Shaping a minibinder against YgbJ

The target is YgbJ from Enterobacteriaceae: MMDVPLGRTSANAITGTLLLLAGGTAEQVERATPILMAMGSELINAGGPGMGIRVKLINNYMSIALNALSAEAAVLCEALNLPFDVAVKVMSGTAAGKGHFTTSWSNKVLSGDLSPAFMIDLAHKDLGIALDVANQLHVPMPLGAASREVYSQARAAGRGRQDWSAILEQVRVSAGMTAKVKM

The starting binder has 90 residues: SDENVLRVRIPLGALTVDQSLALLRRWSASIGEKVYGGADVTVRRDESAANDDVAAAVRAEIRKDGRVKVILDIYLYRDGSSDLIIRIYN

The two are predicted to dock like this:
Amino acid sequence: MMDVPLGRTSANAITGTLLLLAGGTAEQVERATPILMAMGSELINAGGPGMGIRVKLINNYMSIALNALSAEAAVLCEALNLPFDVAVKVMSGTAAGKGHFTTSWSNKVLSGDLSPAFMIDLAHKDLGIALDVANQLHVPMPLGAASREVYSQARAAGRGRQDWSAILEQVRVSAGMTAKVKM
Amino acid sequence: SDENVLRVRIPLGALTVDQSLALLRRWSASIGEKVYGGADVTVRRDESAANDDVAAAVRAEIRKDGRVKVILDIYLYRDGSSDLIIRIYN
């Protein structure tokens, strides 16, 4: 079995261009490449068996933790009475603001839609996998551990099957504010 | 035996049955044309694939000269995830 994870979100599968992280033997990659390229895919050779999965593990960890951090920033912005659209306009021009505010959130929590592109339950599971691997390799990830508990709180509140951008709603409620999007 | 088929797994995330069928039609048509210079392609929903983990499945089969060359399966799981499984035959 050759595992070939996506280098972009699953939404790109629907629109027709996949970024594929191929990890396999030279023979496996050679056999698969014509098929994958005919699918309209961009293919990155990740180096060897399992290397595509490893790259995806790291990127997934960063994205899932960043989503929780972004929710904290957005709720703090609200508590300061800073109009969020103004804050995002400024922040999206910086390294700190290039992320979820203008991408995975735009057509989901920020548009009042909590239907899942990526479930909170799955984000929690994936973050748990990254933490387990880090523990086995003795890589401390305190930010990852803290971020997973934000997802645990959302799951306890019944949001497990909502889109991961609904973490914004959970952090808002945890700060004593009223949720803006109905469950 | 096992060395005659390469299995490739691509996790796809959240998809509907209709989206999955559309993807398989597009991908299998392109594979049949570009890799095999024309092939017999069938795409179908597998109504019998459902079980405790699988909510739905769709399959594309690509045949050249009566022999199966590629099978594409999308499995839609009840937890909202999905896998594309590609079987590449010699």

The binder's first strand pairs with the target's N-terminal segment through backbone hydrogen bonds to target M2 and V4. Its first helix and fifth strand cover a largely nonpolar helical patch formed by target A32, P34, I35, A38 and M39, with target R31 alongside, and one of its loops reaches target R161. All structures and outcomes here are computed predictions, untested by experiment.

The first mutant swaps R to P at position 7, Q to E at 19, G to F at 80 and N to K at 90. In the parent sequence, R7 lies against target M1, Q19 grazes target I14, G80 grazes target M119 and L122, and N90 hydrogen-bonds to target R31. Where these swaps are made, predicted affinity climbs, and the mutant becomes the parent sequence. Binder P7 keeps the backbone bond to target M2, while F80 packs against target P116 and M119. E19 makes no lasting contact, and K90 sits beside the like-charged target R31. The surface buried by the new ring is a plausible source of the gain, though no swap is isolated.

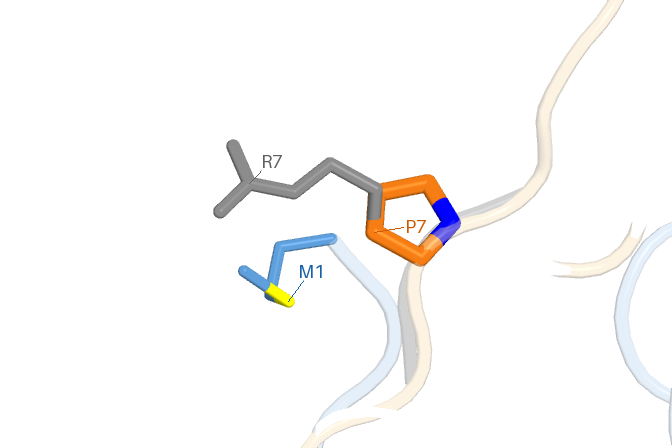
R to P at position 7, with the old side chain in gray, the new one in orange and target M1 in blue. Here and below, any dashes link polar atoms that lie close in one sampled model; the text counts only contacts that most of the models share.

The next mutant swaps V to Y at position 8, where the first strand rests on target M2 and V4. Binding drops sharply, per the model. The pose shifts, Y8 meets target A22 and A32, and binder P7 loses its backbone bond to target M2. Tyrosine is probably too large to fit without disturbing the strand pairing.

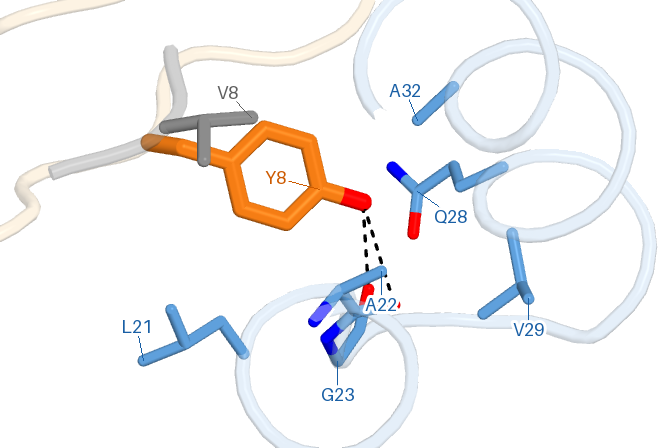
V to Y at position 8 near target A22, Q28 and A32, with the old binder laid onto the new pose.

Along the same strand come R to F at position 9, L to R at 12 and G to M at 13. Binder R9 touches target M1 and forms a salt bridge with target D3, L12 touches target L6 and I14, and G13 has no stable partner. The combination is predicted to benefit binding and is carried forward. F9 gives up the salt bridge but keeps the backbone bonds and packs against target M1 and I53. R12 forms a new salt bridge with target D126, while M13 only brushes target L6. Both the nonpolar packing and the new charge pair may contribute.

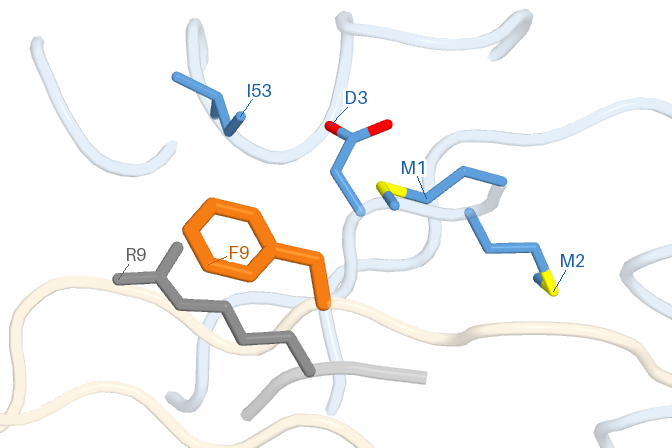
R to F at position 9 among target M1, M2, D3 and I53.

Another mutant swaps E to G at position 3, R to A at 12, F to L at 80 and K to Q at 90. Binder E3 and K90 contact target R31, R12 pairs with target D126, and F80 now lies on target M119 and R161. Compared with the parent sequence, this mutant has lower predicted affinity. G3 and A12 lose hold of the target, Q90 scarcely reaches it, and L80 keeps only target M119. Several separate losses probably add up.

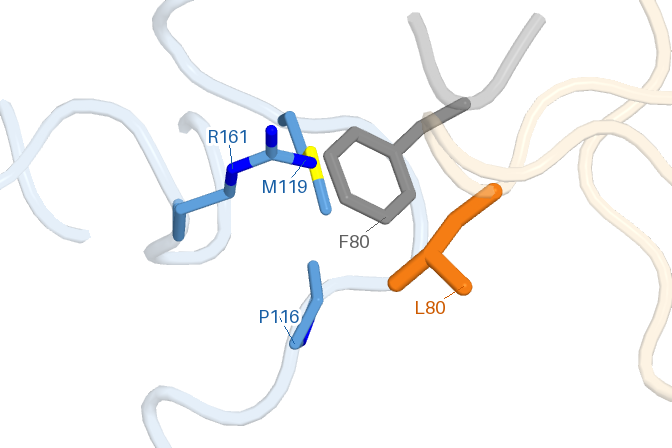
F to L at position 80 beside target P116, M119 and R161.

In the first helix, S to A at position 30 replaces a serine that touches target A38 and hydrogen-bonds to its backbone. With this swap, modelled affinity climbs, and A30 joins the parent sequence. The alanine only grazes target A38, and binder I31 and K34 lose their contacts with it, so the contacts do not explain the gain. Alanine's greater preference for helices may be responsible.

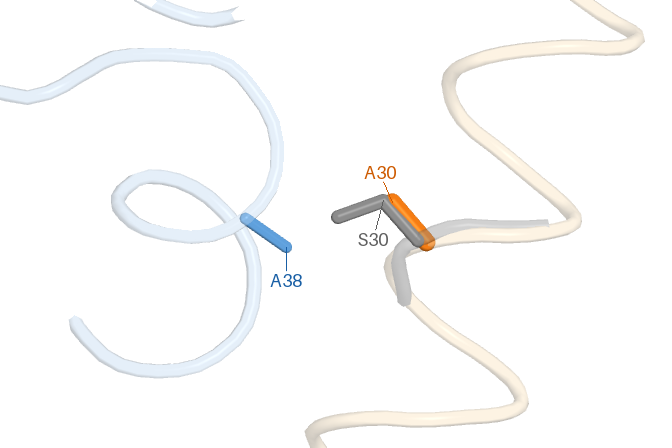
S to A at position 30 next to target A38.

The following swaps are V to W at position 5, L to E at 6, P to Y at 11 and F to Y at 80. Binder V5 skims target R31, binder L6 packs against target M2, Q28 and R31, P11 meets target P5, and F80 covers target M119 and R161. Binding falls steeply in the model. E6 and Y80 gain hydrogen bonds to target Q28 and R161 respectively, but E6 packs only against target Q28, and W5 and Y11 find little to touch. The new polar bonds apparently cannot repay the lost packing.

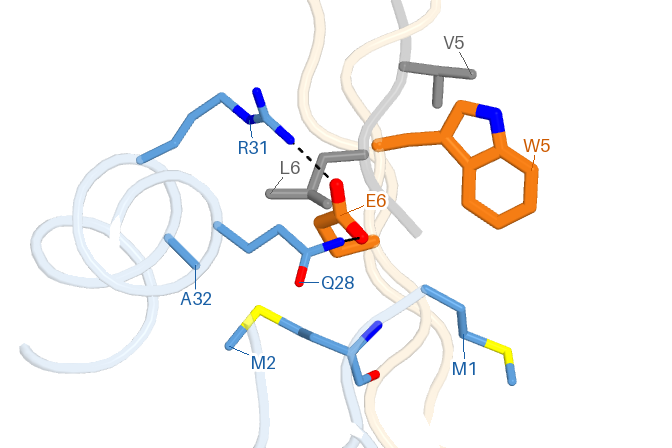
L to E at position 6 and V to W at position 5, near target M2, Q28 and R31.

Next come F to R at position 9, R to F at 12 and D to R at 52. Binder F9 rests on target M1, R12 pairs with target D126, and D52 sits in a loop without a target partner. The set is predicted to be highly detrimental. R9 regains the salt bridge to target D3, and F12 packs against target L6, A13 and L18. However, the bridge to target D126 goes, as does one between binder D79 and target K125. These losses, or the missing ring at 9, may outweigh the gains.

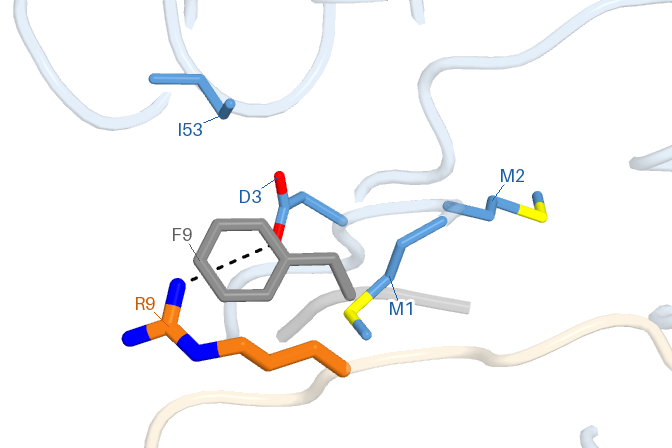
F to R at position 9 with target M1, M2, D3 and I53.

A further mutant swaps E to R at position 3, L to R at 6, I to Q at 10 and V to M at 35. Binder E3 and L6 both contact target R31, I10 lies on target V4 and L6, and V35 on target P34 and I35. Against the parent sequence, the swaps are predicted to reduce affinity greatly. The pose shifts, and binder R6 takes over the backbone bonds to target M2 and V4, while R3 meets the like charge of target R31. Making two nonpolar strand residues polar may have let the strand slip out of register.

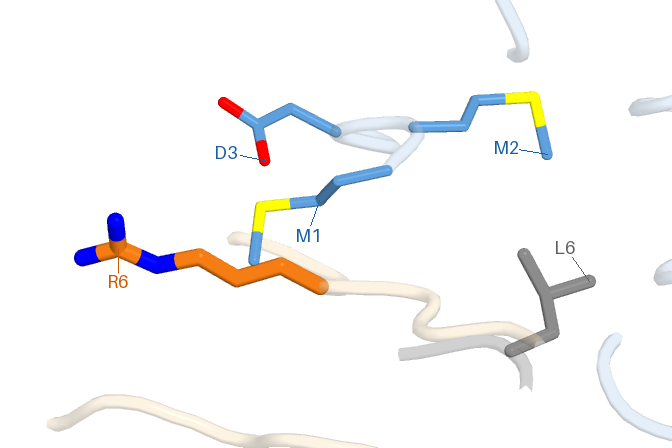
L to R at position 6 near target M1, M2 and D3, with the old binder laid onto the new pose.

The first strand next receives V to Y at position 5, V to F at 8 and P to I at 11. Binder V5 skims target R31, V8 fits against target M2 and V4, and P11 meets target P5. Where these swaps are made, computed affinity plunges. F8 contacts target M1 instead, I11 moves to target L6, and binder P7 and F9 lose their backbone bonds to target M2. As with tyrosine, a ring at 8 seems to upset the pairing, although here it is not the only change.

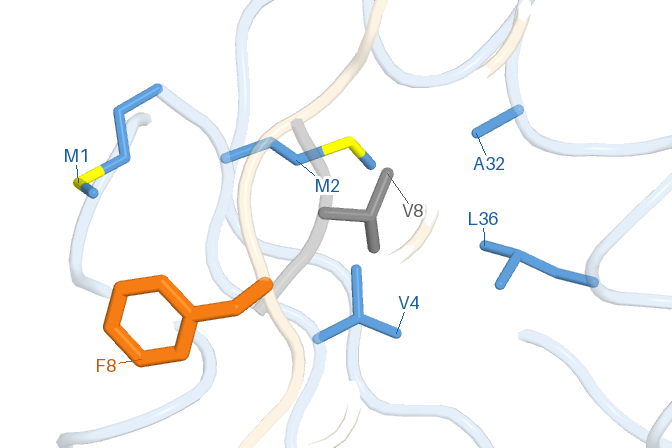
V to F at position 8 among target M1, M2, V4, A32 and L36.

Another set is P to R at position 7, W to I at 27, F to G at 80 and K to N at 90. The old residues touch, respectively, target M1, target M39, target M119 and R161, and, lightly, target R31. Binding drops heavily, per the model. R7 and I27 keep their predecessors' partners and N90 hydrogen-bonds to target R31, but G80 hardly reaches the target and binder I86 leaves target M39. The removal of two aromatic side chains is a likely cause.

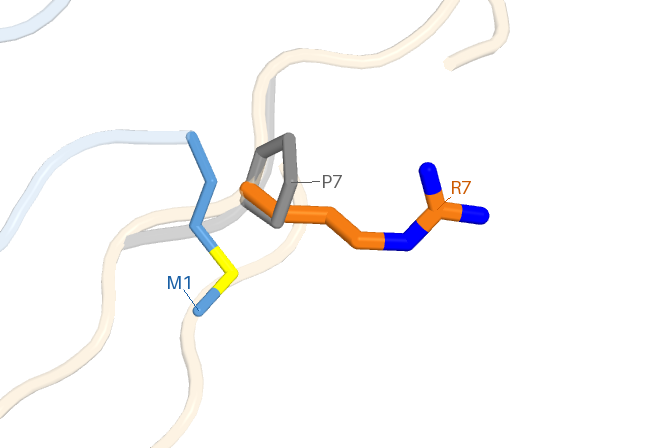
P to R at position 7 beside target M1.

The next mutant carries E to Q at position 3, I to A at 10, F to Y at 80 and K to R at 90. Binder E3 and K90 adjoin target R31, I10 spans target V4 and L6, and F80 covers target M119 and R161. These swaps are predicted to be detrimental. Q3 loses the backbone hydrogen bond to target R31, R90 presses a positive charge against that same arginine, and A10 no longer reaches target V4. The hydrogen bond from Y80 to target R161 seems too little to compensate.

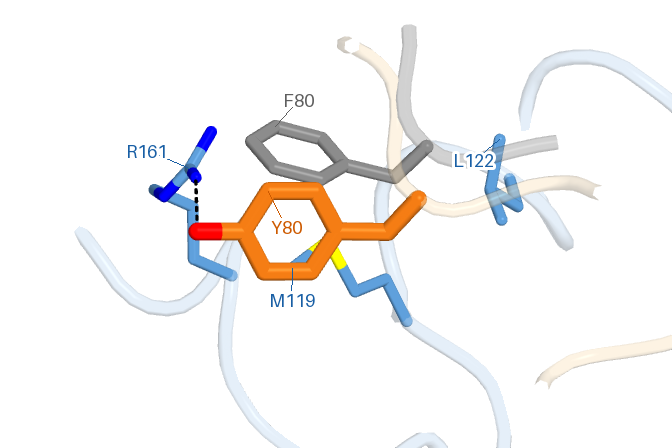
F to Y at position 80 with target M119, L122 and R161.

A single swap, F to H at position 9, changes the ring that rests on target M1. Compared with the parent sequence, it is expected to reduce affinity severely. H9 keeps that contact and both backbone bonds, so the contacts offer no explanation. The site may prefer the larger, less polar phenyl ring.

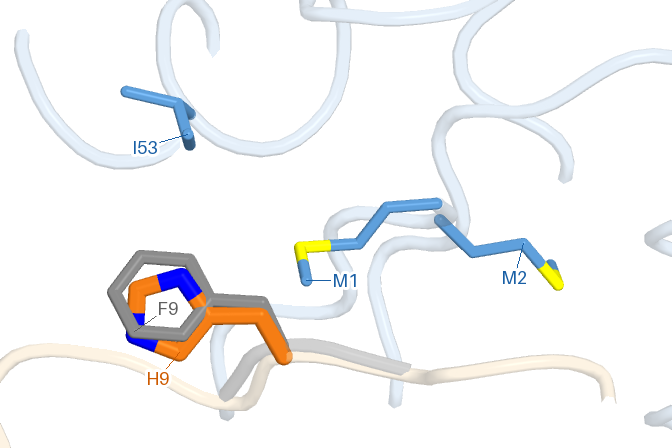
F to H at position 9 near target M1, M2 and I53.

F to I at position 9 offers target M1 a branched aliphatic side chain in place of the ring. With this swap, predicted affinity falls far. I9 keeps the same partners, but binder I10 loses target V4 and binder D79 loses its salt bridge. Taken with histidine and arginine, this suggests that the position needs a side chain both flat and nonpolar.

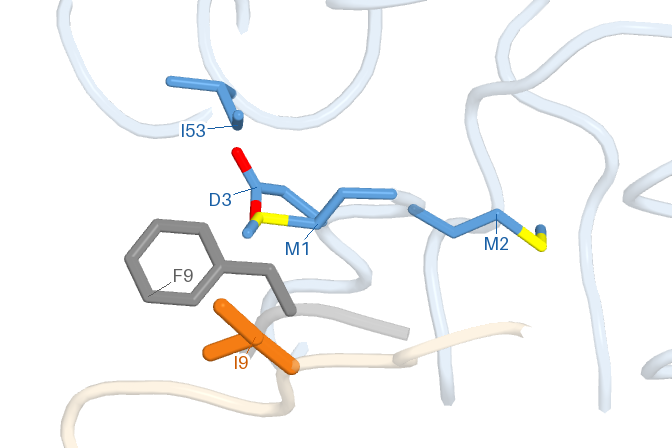
F to I at position 9 near target M1, M2, D3 and I53.

F to R at position 9 and R to F at 12 now appear with V to L at 70 and K to N at 90. Binder F9 and R12 engage target M1 and D126 respectively, while V70 and K90 brush target I35 and R31. Modelled binding drops markedly. L70 packs against target I35 and N90 bonds to target R31, but R9 keeps only its backbone bonds, and F12 trades a salt bridge for contact with target L6. The swaps at 9 and 12 have now fared badly together in two settings, making them the likelier cause.

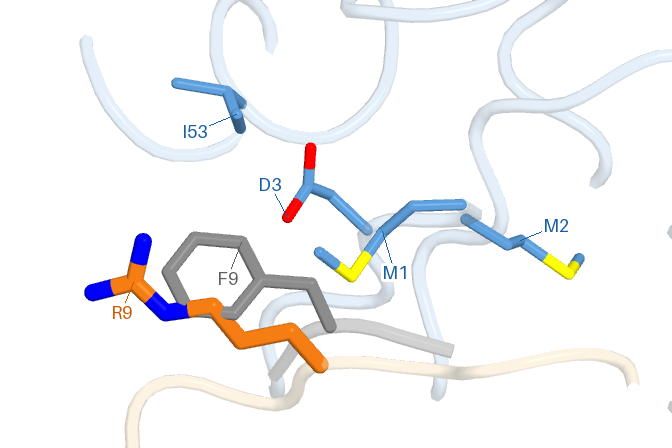
F to R at position 9 beside target M1, M2, D3 and I53.

D to M at position 79 replaces the loop aspartate that pairs with target K125. The swap is predicted to be strongly detrimental. M79 finds no lasting partner, and binder Y36 loses contact with target I35. Because the swap stands alone, it is good evidence that the model values this charge pair.

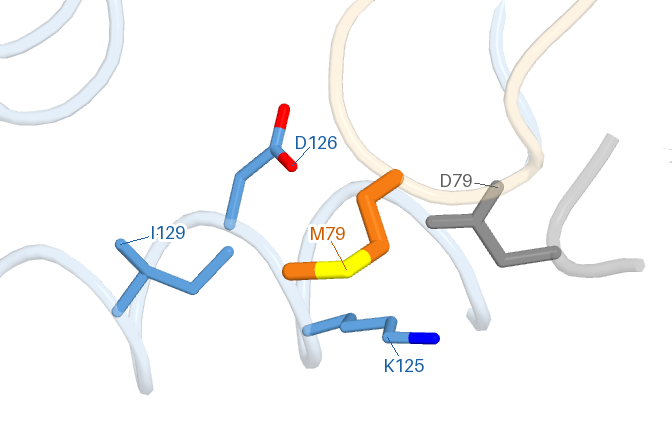
D to M at position 79 near target K125, D126 and I129, with the old binder laid onto the new pose.

Another mutant swaps R to L at position 12, R to K at 26 and F to G at 80. Binder R12 pairs with target D126, R26 bonds to the backbone of target I14, and F80 covers target M119 and R161. Relative to the parent sequence, predicted affinity is much reduced. K26 preserves the hydrogen bond and adds contact with target T15, whereas L12 and G80 merely skim the surface. The damage therefore probably lies at 12 and 80.

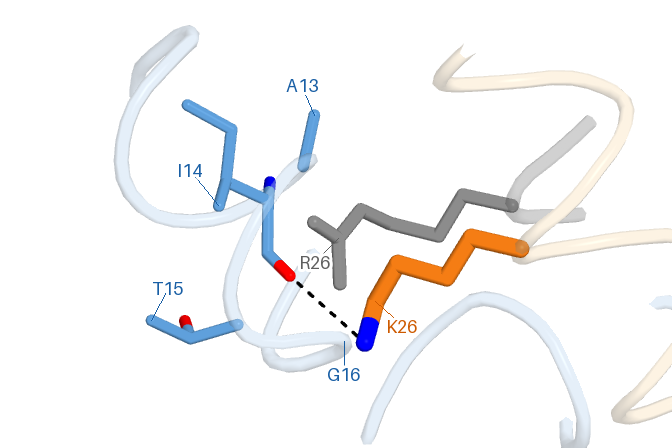
R to K at position 26 along target A13, I14, T15 and G16.

The swaps I to Y at position 31, V to F at 70 and I to E at 88 all surround target I35. Binder I31 and I88 pack against it and V70 grazes it, while I88 also contacts target R31 and A32. Where they are made, computed affinity falls sharply. The pose shifts, and although both rings touch target I35, E88 loses contact and binder F80 leaves target M119. A charge on a nonpolar patch, crowding by the rings, or both could displace the binder.

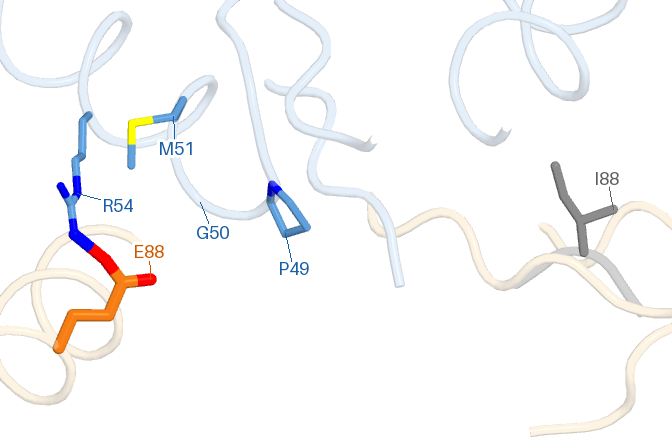
I to E at position 88 with target P49, G50, M51 and R54, the old binder laid onto the new pose.

The best design is the parent sequence established by S to A at position 30, and it is predicted to bind far better than the start. It carries P7, F9, R12, M13, E19, A30, F80 and K90: SDENVLPVFIPRMALTVDESLALLRRWSAAIGEKVYGGADVTVRRDESAANDDVAAAVRAEIRKDGRVKVILDIYLYRDFSSDLIIRIYK

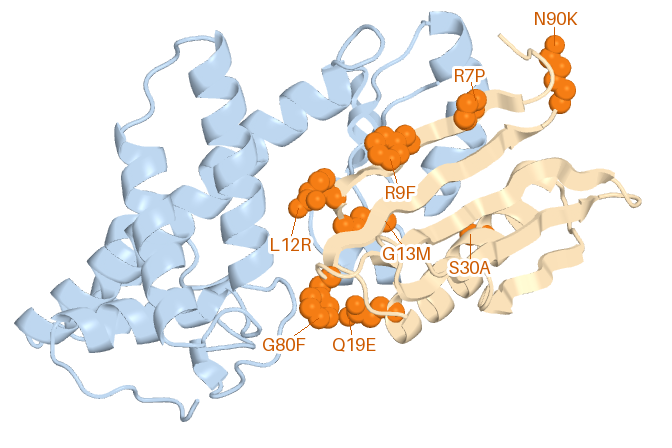
The final complex, with the target in pale blue, the binder in pale orange and side chains that differ from the start as orange spheres.

The predictions favor a binder whose first strand stays paired with target M2 and V4. That strand does best with nonpolar side chains at positions 6 and 10, a compact valine at 8, and phenylalanine at 9, where neither histidine nor isoleucine substitutes. Binder W27, I31, V35, I86 and I88 supply a nonpolar cover for target I35 and M39, and alanine is preferred to serine at 30.

Beyond this core, the predictions favor an acid at binder position 79 opposite target K125 and, on the evidence of combined swaps, arginine at 12 opposite target D126 and phenylalanine at 80 against target M119 and R161. They disfavor rings at 8 and, less certainly, polar or charged replacements at 6, 10 and 88. An added hydrogen bond or contact is not expected to rescue a design that disturbs the strand pairing.